The starting design is a 93-residue helical minibinder set against a secreted protein from Pseudomonadota, possibly a single domain of it.

Target sequence: MLNLFRTQSGPIRFPSVVASSFCVALALASQAASAAEVTVFTDRSVTLKSAENANVVRLDEAQEIEAGLAADLPADPHRAQAIVQERLKQGGARLQRDLASAWQGVADAWSLSVSTVPAVVVDRRYVIYGETDVARAVARIEAYRRAQP

Starting binder sequence: MSIELKYVLKFLLLNHYYENKINKLFEKYAGEPPKEPLINLLVDNDYEIGDGVEIKEEDLEEFEKEFEEIVEEYKKKKEELKEEFEKELKEEN

Computed backbone of the complex, before any changes:
Amino acid sequence: MLNLFRTQSGPIRFPSVVASSFCVALALASQAASAAEVTVFTDRSVTLKSAENANVVRLDEAQEIEAGLAADLPADPHRAQAIVQERLKQGGARLQRDLASAWQGVADAWSLSVSTVPAVVVDRRYVIYGETDVARAVARIEAYRRAQP
Amino acid sequence: MSIELKYVLKFLLLNHYYENKINKLFEKYAGEPPKEPLINLLVDNDYEIGDGVEIKEEDLEEFEKEFEEIVEEYKKKKEELKEEFEKELKEEN
């Protein structure tokens, strides 16, 4: 469970010198702070609903690319390594970017302690597992937030 | 090479090494490797070995013991590599 007691008083503070712009800056900051960030960690086994406004991260994408790189490798680990490195080189910058990007998604799931899919994460703090309807998951998280003292 | 690509290579080679160990175990007890890759077992540990493998009844206990040992070793090595990756990502940032 992410830290539920974190306040919003953090990084957006304006010096008194900009007091006349403060109302506009507060409105912009308030608007930005009120925008929920929704990330959904998923894979090919899950059919999502209402996910069009979420950042969808497919955790199996890295595995799919790795399977292509691992095809028909010899048992000897040193020869297998050399072959994979050559395949990465031959795939060029596009393959390497796609693979690095897919792995960044995996690292993001790890940093958020995501243990299973589907996982709907709001503001990198609130997680609901097992809900395939993203809008419903967000509504449940928002109801939980309103019930907090 | 980016840290992500470095660790992709390490995870891929780890998976390849343990897939080969599992294939050798099946060759020892069933005379042939499994018909399909055990990739989901190596990733998630939720899959069971299918019924397409014939192992003598007197060998089942030893086979299962050796299989569980391979899976536990893989899980330990995978967790160690995951921790190393997360540490290097934090040091880069």

The binder lays its first helix across a largely nonpolar surface formed by the target's helices. At one end, binder E4, L5 and V8 cover target Q96, L99, A100 and W103. In the middle, binder L12 sits among target E66, L69, A70 and V84, and further on H16 and N20 meet the target loop from L73 to A75. The binder's third helix joins its F11 around target W110. All structures and outcomes here are computed, and none has been checked by experiment.

## Design 1: L5F and L12F

For binding to the target, L5F with L12F is predicted to be very harmful. In the first helix, binder L5 rests on target Q96 and L99, while L12 fills the central site. With both rings present, the binder can no longer be placed reliably. Crowding is plausible, but either replacement could be responsible. The start remains the working design.

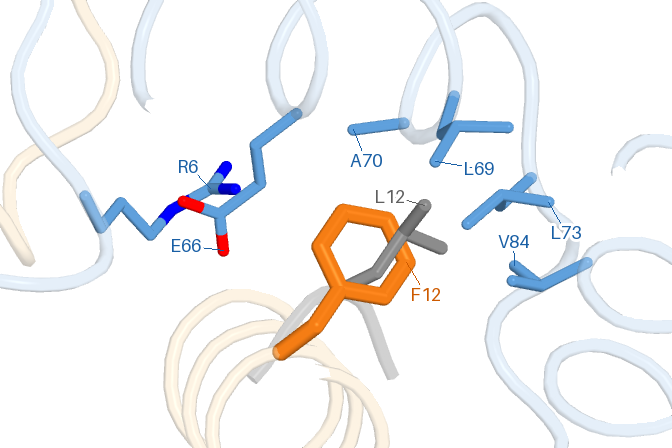
L12F near target E66, L69, A70 and V84, with the old side chain gray, the new one orange and target residues blue. Throughout, dashed lines are the polar contacts of just the one model drawn; only those that persist from model to model count as bonds in the text.

## Design 2: F11P and L12F

The computed verdict on F11P with L12F is much worse binding. Binder F11 normally lies against target W103 and W110. Proline removes that aromatic surface and tends to disrupt a helix, while L12F again adds bulk next door. No dependable pose emerges to separate these effects, and both are dropped.

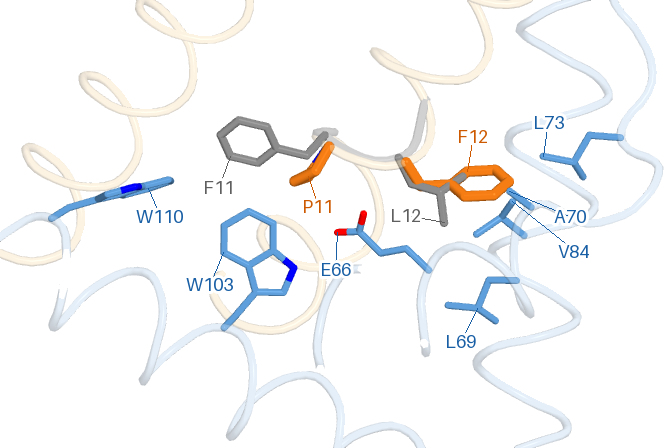
F11P and L12F laid onto the earlier pose, near target E66, L69, V84, W103 and W110.

## Design 3: H16K

H16K in the binder is expected to weaken binding greatly. The histidine leans on target L73 and hydrogen-bonds to the backbone of target P74; with lysine, the binder's placement becomes uncertain. I infer that a compact ring supplies packing and hydrogen-bond geometry that a flexible, charged chain cannot match. H16 stays.

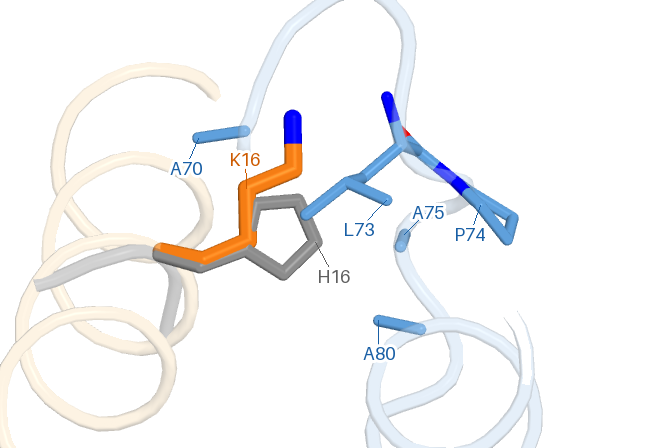
H16K laid onto the earlier pose, beside target L73, P74 and A75.

## Design 4: I39E and F85M

The I39E and F85M variant's modelled grip is about as tight as before. In the second helix, binder I39 has no consistent partner, whereas glutamate hydrogen-bonds to target Q63. In the third, F85 spans target W103, A107 and W110, but methionine keeps only W110. The pose shifts, and a gain may be cancelling a loss. Neither is kept.

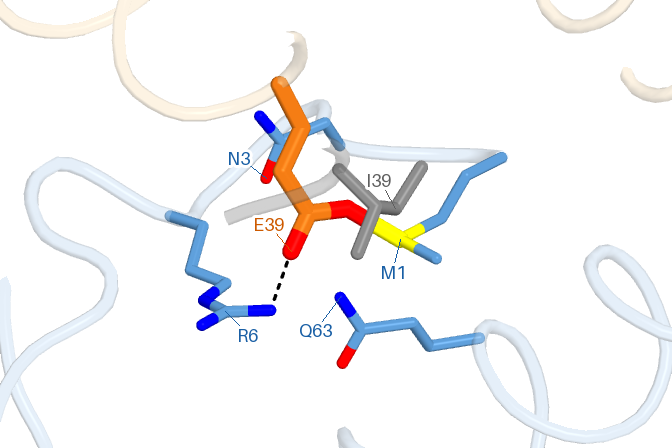
I39E with target M1, N3, R6 and Q63.

## Design 5: H16I and K82Y

H16I together with K82Y is predicted to be highly damaging to binding. Isoleucine cannot make the histidine's hydrogen bond to target P74, and tyrosine replaces a third-helix lysine lying against target W110. The new contacts cannot be read with confidence. Design 3 makes me suspect position 16, though K82Y may contribute, and the working design is unchanged.

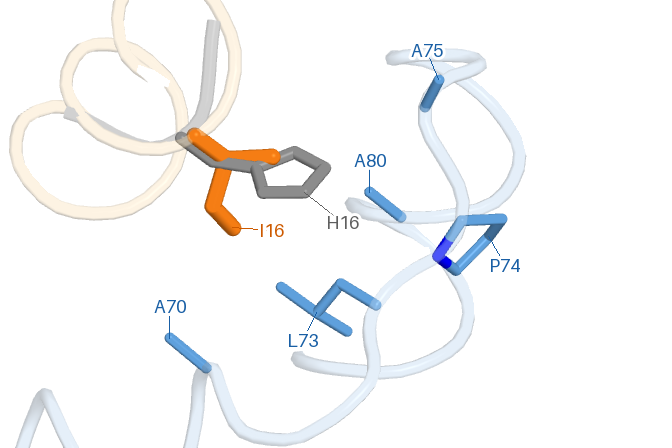
H16I laid onto the earlier pose, near target L73, P74 and A80.

## Design 6: F11W and L13H

For F11W with L13H, the computed verdict is far poorer binding. Tryptophan enlarges the ring facing target W103 and W110, while histidine puts a polar ring where leucine meets target A80 and Q81. Either could spoil the fit, but there is no trustworthy pose to show how. Both are set aside.

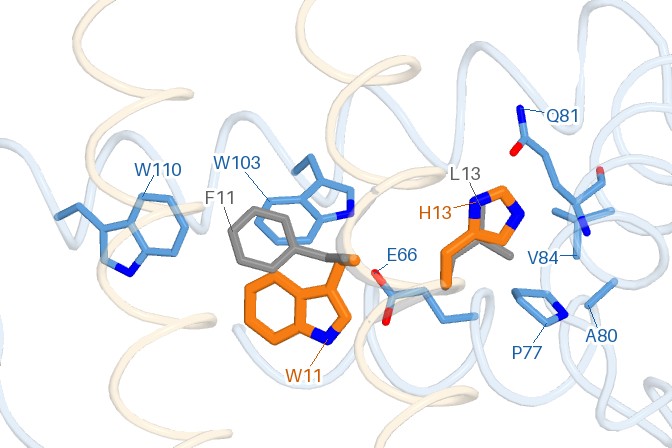
F11W and L13H laid onto the earlier pose, with target A80, Q81, W103 and W110.

## Design 7: L12I

L12I in the binder is expected to strengthen binding. Isoleucine touches the same target residues as leucine, E66, L69, A70 and V84, but the pose shifts and binder N15 gains a hydrogen bond to target E66. Moving the branch closer to the backbone, at unchanged volume, may let the helix settle more favorably. This becomes the working design.

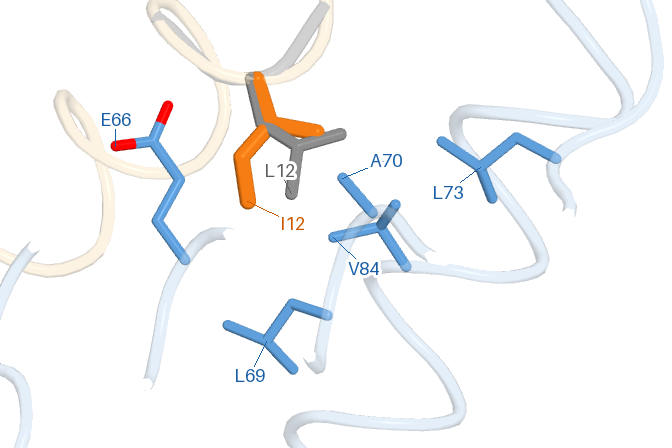
L12I among target E66, L69, A70 and V84, with the old binder laid onto the new pose.

## Design 8: K78R and E86L

With K78R and E86L, the modelled grip is tighter than before. Both lie in the third helix, and the pose shifts again. Binder R78 just grazes target W110, where lysine had no lasting contact. Binder L86 keeps the glutamate's contact with target W110 and adds A107. Leucine seems better suited to this nonpolar patch, although neither replacement is tested alone. Both join L12I in the working design.

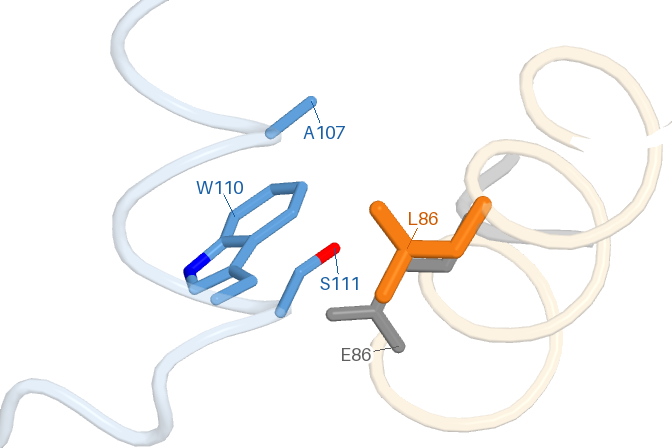
E86L beside target A107, W110 and S111.

## Design 9: Y47F and D51S

For binding, Y47F with D51S is predicted to be inconsequential. In the binder's loop, Y47 rests on target L4 and phenylalanine loses that contact, while position 51 has no regular partner as either residue in this comparison. The tyrosine contact appears dispensable. Neither replacement is carried forward.

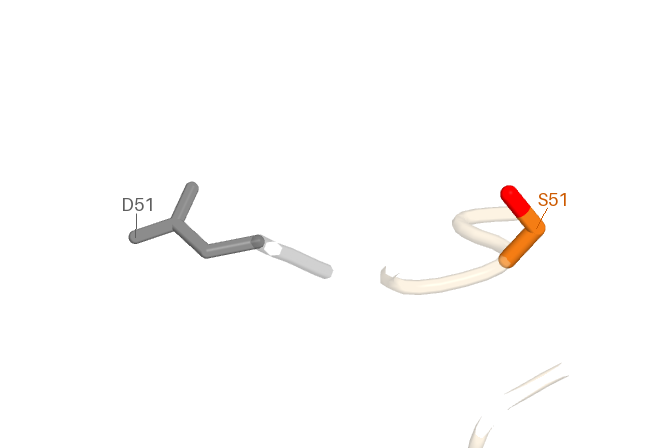
D51S with the old binder laid onto the new pose and no target residue near enough to draw.

## Design 10: I55H and L89Y

The computed verdict on I55H with L89Y is steady binding. Binder H55 finds target L2 from the loop, and Y89 in the third helix turns a glancing contact with target Q104 and A107 into fuller packing. Binder E32 and V53 pick up target M1, and target A80 trades binder L13 for H16. The added contacts bring no evident benefit, and the working design stands.

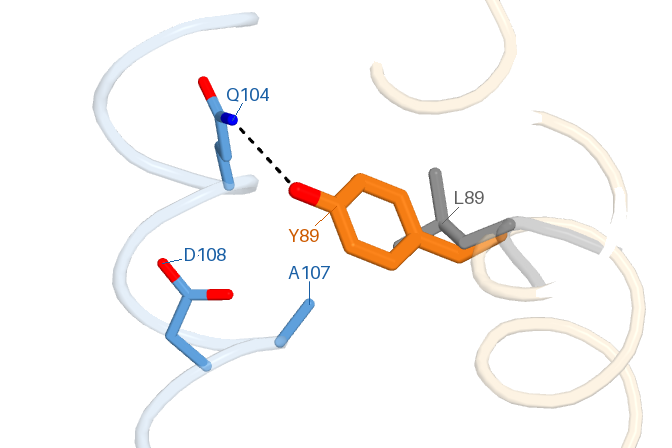
L89Y next to target Q104, A107 and D108.

## Design 11: E4Q and E48W

E4Q and E48W are expected to leave binding much as it is. Binder Q4 keeps target A100 but exchanges W103 for Q104, to which it hydrogen-bonds, and binder L5 also reaches A100. In the loop, where E48 only brushes target L4, tryptophan covers target L4, F5 and R6, with a main-chain hydrogen bond to F5. The contacts do not explain why this gains nothing. Neither is retained.

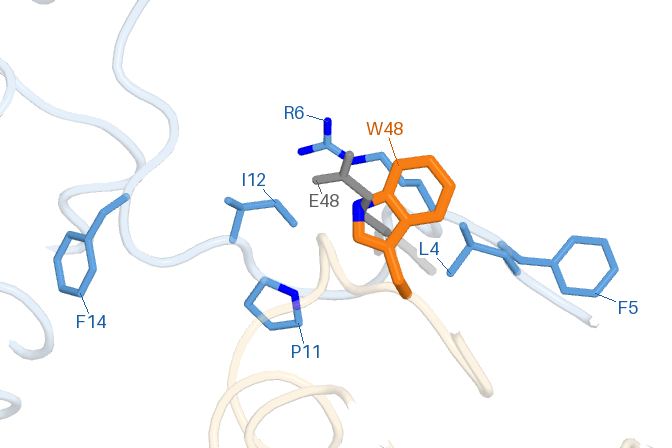
E48W with target L4, F5, R6 and P11.

## Design 12: E4L

The E4L variant's modelled hold is no tighter or looser than before. Leucine preserves the glutamate's contacts with target A100 and W103 and adds Q104. Taken with E4Q, this suggests that the charge at this end of the first helix matters little. The working design keeps E4.

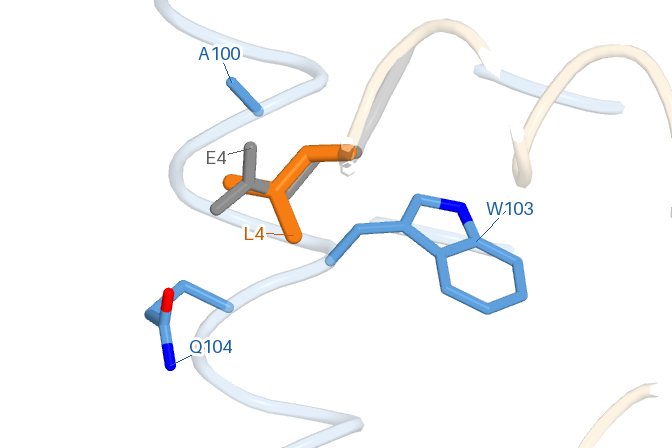
E4L beside target A100, W103 and Q104.

## Design 13: I12R and E48D

I12R with E48D is predicted to be very harmful to binding. Arginine forms a salt bridge with target E66 and still touches A70, but gives up target L69 and V84. The pose shifts, binder N15 loses its hydrogen bond to E66, and binder L5 gains target A100. In the binder's loop, both D48 and I49 are now off target L4. The salt bridge probably cannot repay the lost packing, though the loop may share the blame. Both are discarded.

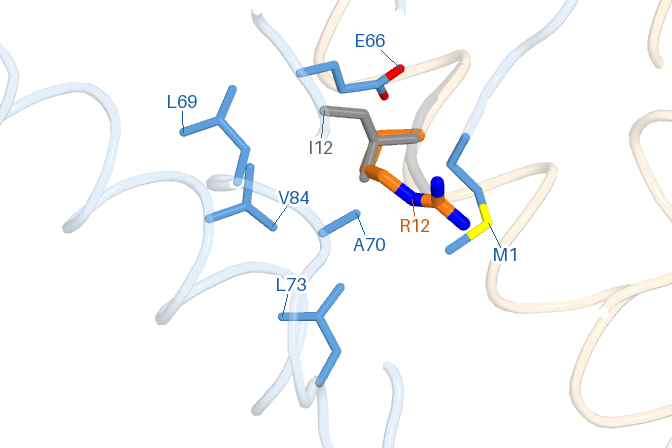
I12R among target E66, L69, A70 and V84.

## Design 14: I49K

For I49K, the computed verdict is essentially unchanged binding. The loop isoleucine lies against target L4, whereas lysine lies against target L2 and makes a main-chain hydrogen bond with N3. Such a bond needs no particular side chain, which may explain the tolerance. I49 stays.

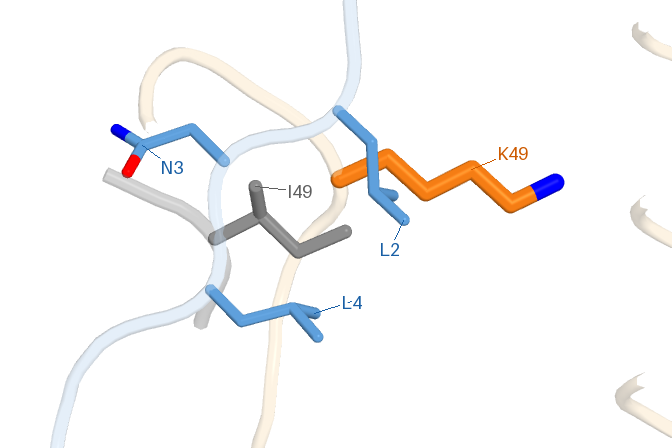
I49K near target L2, N3 and L4, with the old binder laid onto the new pose.

## Design 15: V8G and L9I

V8G and L9I in the binder are expected to strengthen binding. Valine covers target L99 and W103, while glycine only skims W103, and position 9 moves from target V84 and Q85 to L88. Their first-helix neighbors adjust: L5 gains target L88, I12 exchanges target A70 and V84 for L99, and N15 now packs against target E66. Losing the valine may let the helix seat differently, but the credit belongs to the pair. Both enter the working design.

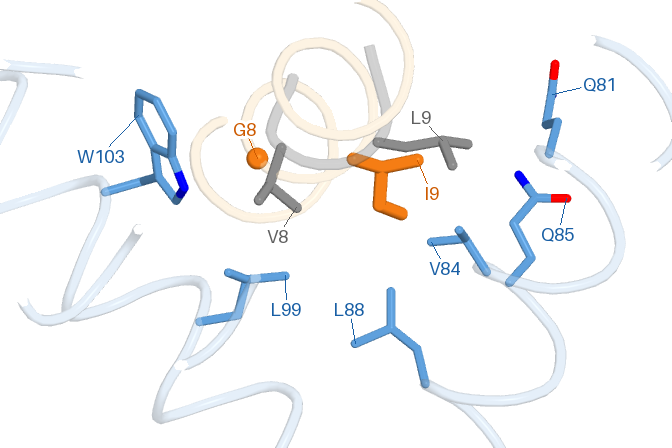
V8G and L9I with target V84, Q85, L88, L99 and W103.

## Design 16: L5E and V43I

With L5E and V43I, the modelled grip is about the same. Binder E5 still reaches target L88 and Q96, presumably through its methylene groups, although target L99 loses contact with binder positions 5 and 12. In the second helix, position 43 swaps faint contacts with target G10 and R13 for packing against P11. These changes may offset each other or simply be minor. Neither is adopted.

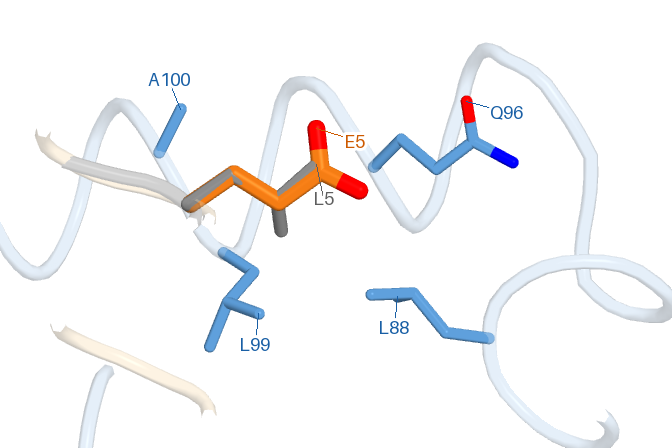
L5E near target L88, Q96, L99 and A100.

## Design 17: I12Y

For binding to the target, I12Y is predicted to be severely harmful. Tyrosine keeps target E66 but leaves L69 and L99 for A70, L73 and V84. Binder N15 loses both its hydrogen bond and its packing with target E66. The ring is probably too bulky to preserve that arrangement, consistent with the phenylalanine and arginine variants. I12 stays.

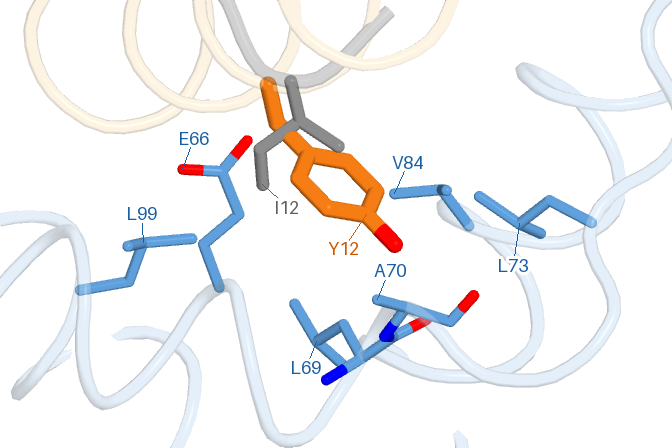
I12Y among target E66, L69, A70, L73, V84 and L99.

## The final design

The best overall is design 15, which carries V8G, L9I, L12I, K78R and E86L. It is predicted to bind far better than the start, with a confidently modelled interface.

Final binder sequence: MSIELKYGIKFILLNHYYENKINKLFEKYAGEPPKEPLINLLVDNDYEIGDGVEIKEEDLEEFEKEFEEIVEEYKKKREELKEEFLKELKEEN

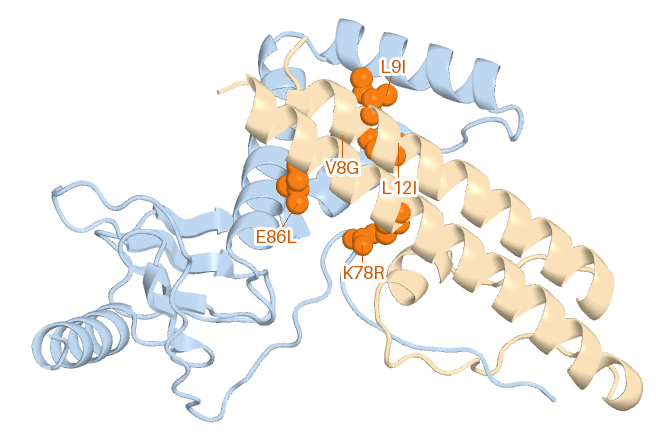
The final complex, with the target pale blue, the binder pale orange and side chains that differ from the start as orange spheres.

The predictions favor a binder anchored by the middle of its first helix. Position 12 wants a medium-sized aliphatic side chain, with isoleucine ahead of leucine, and N15 nearby bonding to target E66. Position 16 does best with histidine against target L73 and P74. Glycine and isoleucine are favored as a pair at 8 and 9. Binder F11 and L13 are prudent to keep, although they are only ever replaced alongside another residue.

On the third helix, the predictions favor nonpolar cover for target W103, A107 and W110, supplied by binder F85 and L86, the latter introduced together with R78. Binder position 4 and the loop along the target's N-terminal segment accept several replacements, but extra contacts there bring no predicted gain. The things to avoid are aromatic or long charged side chains at 12, loss of the histidine at 16 and, probably, proline within the first helix.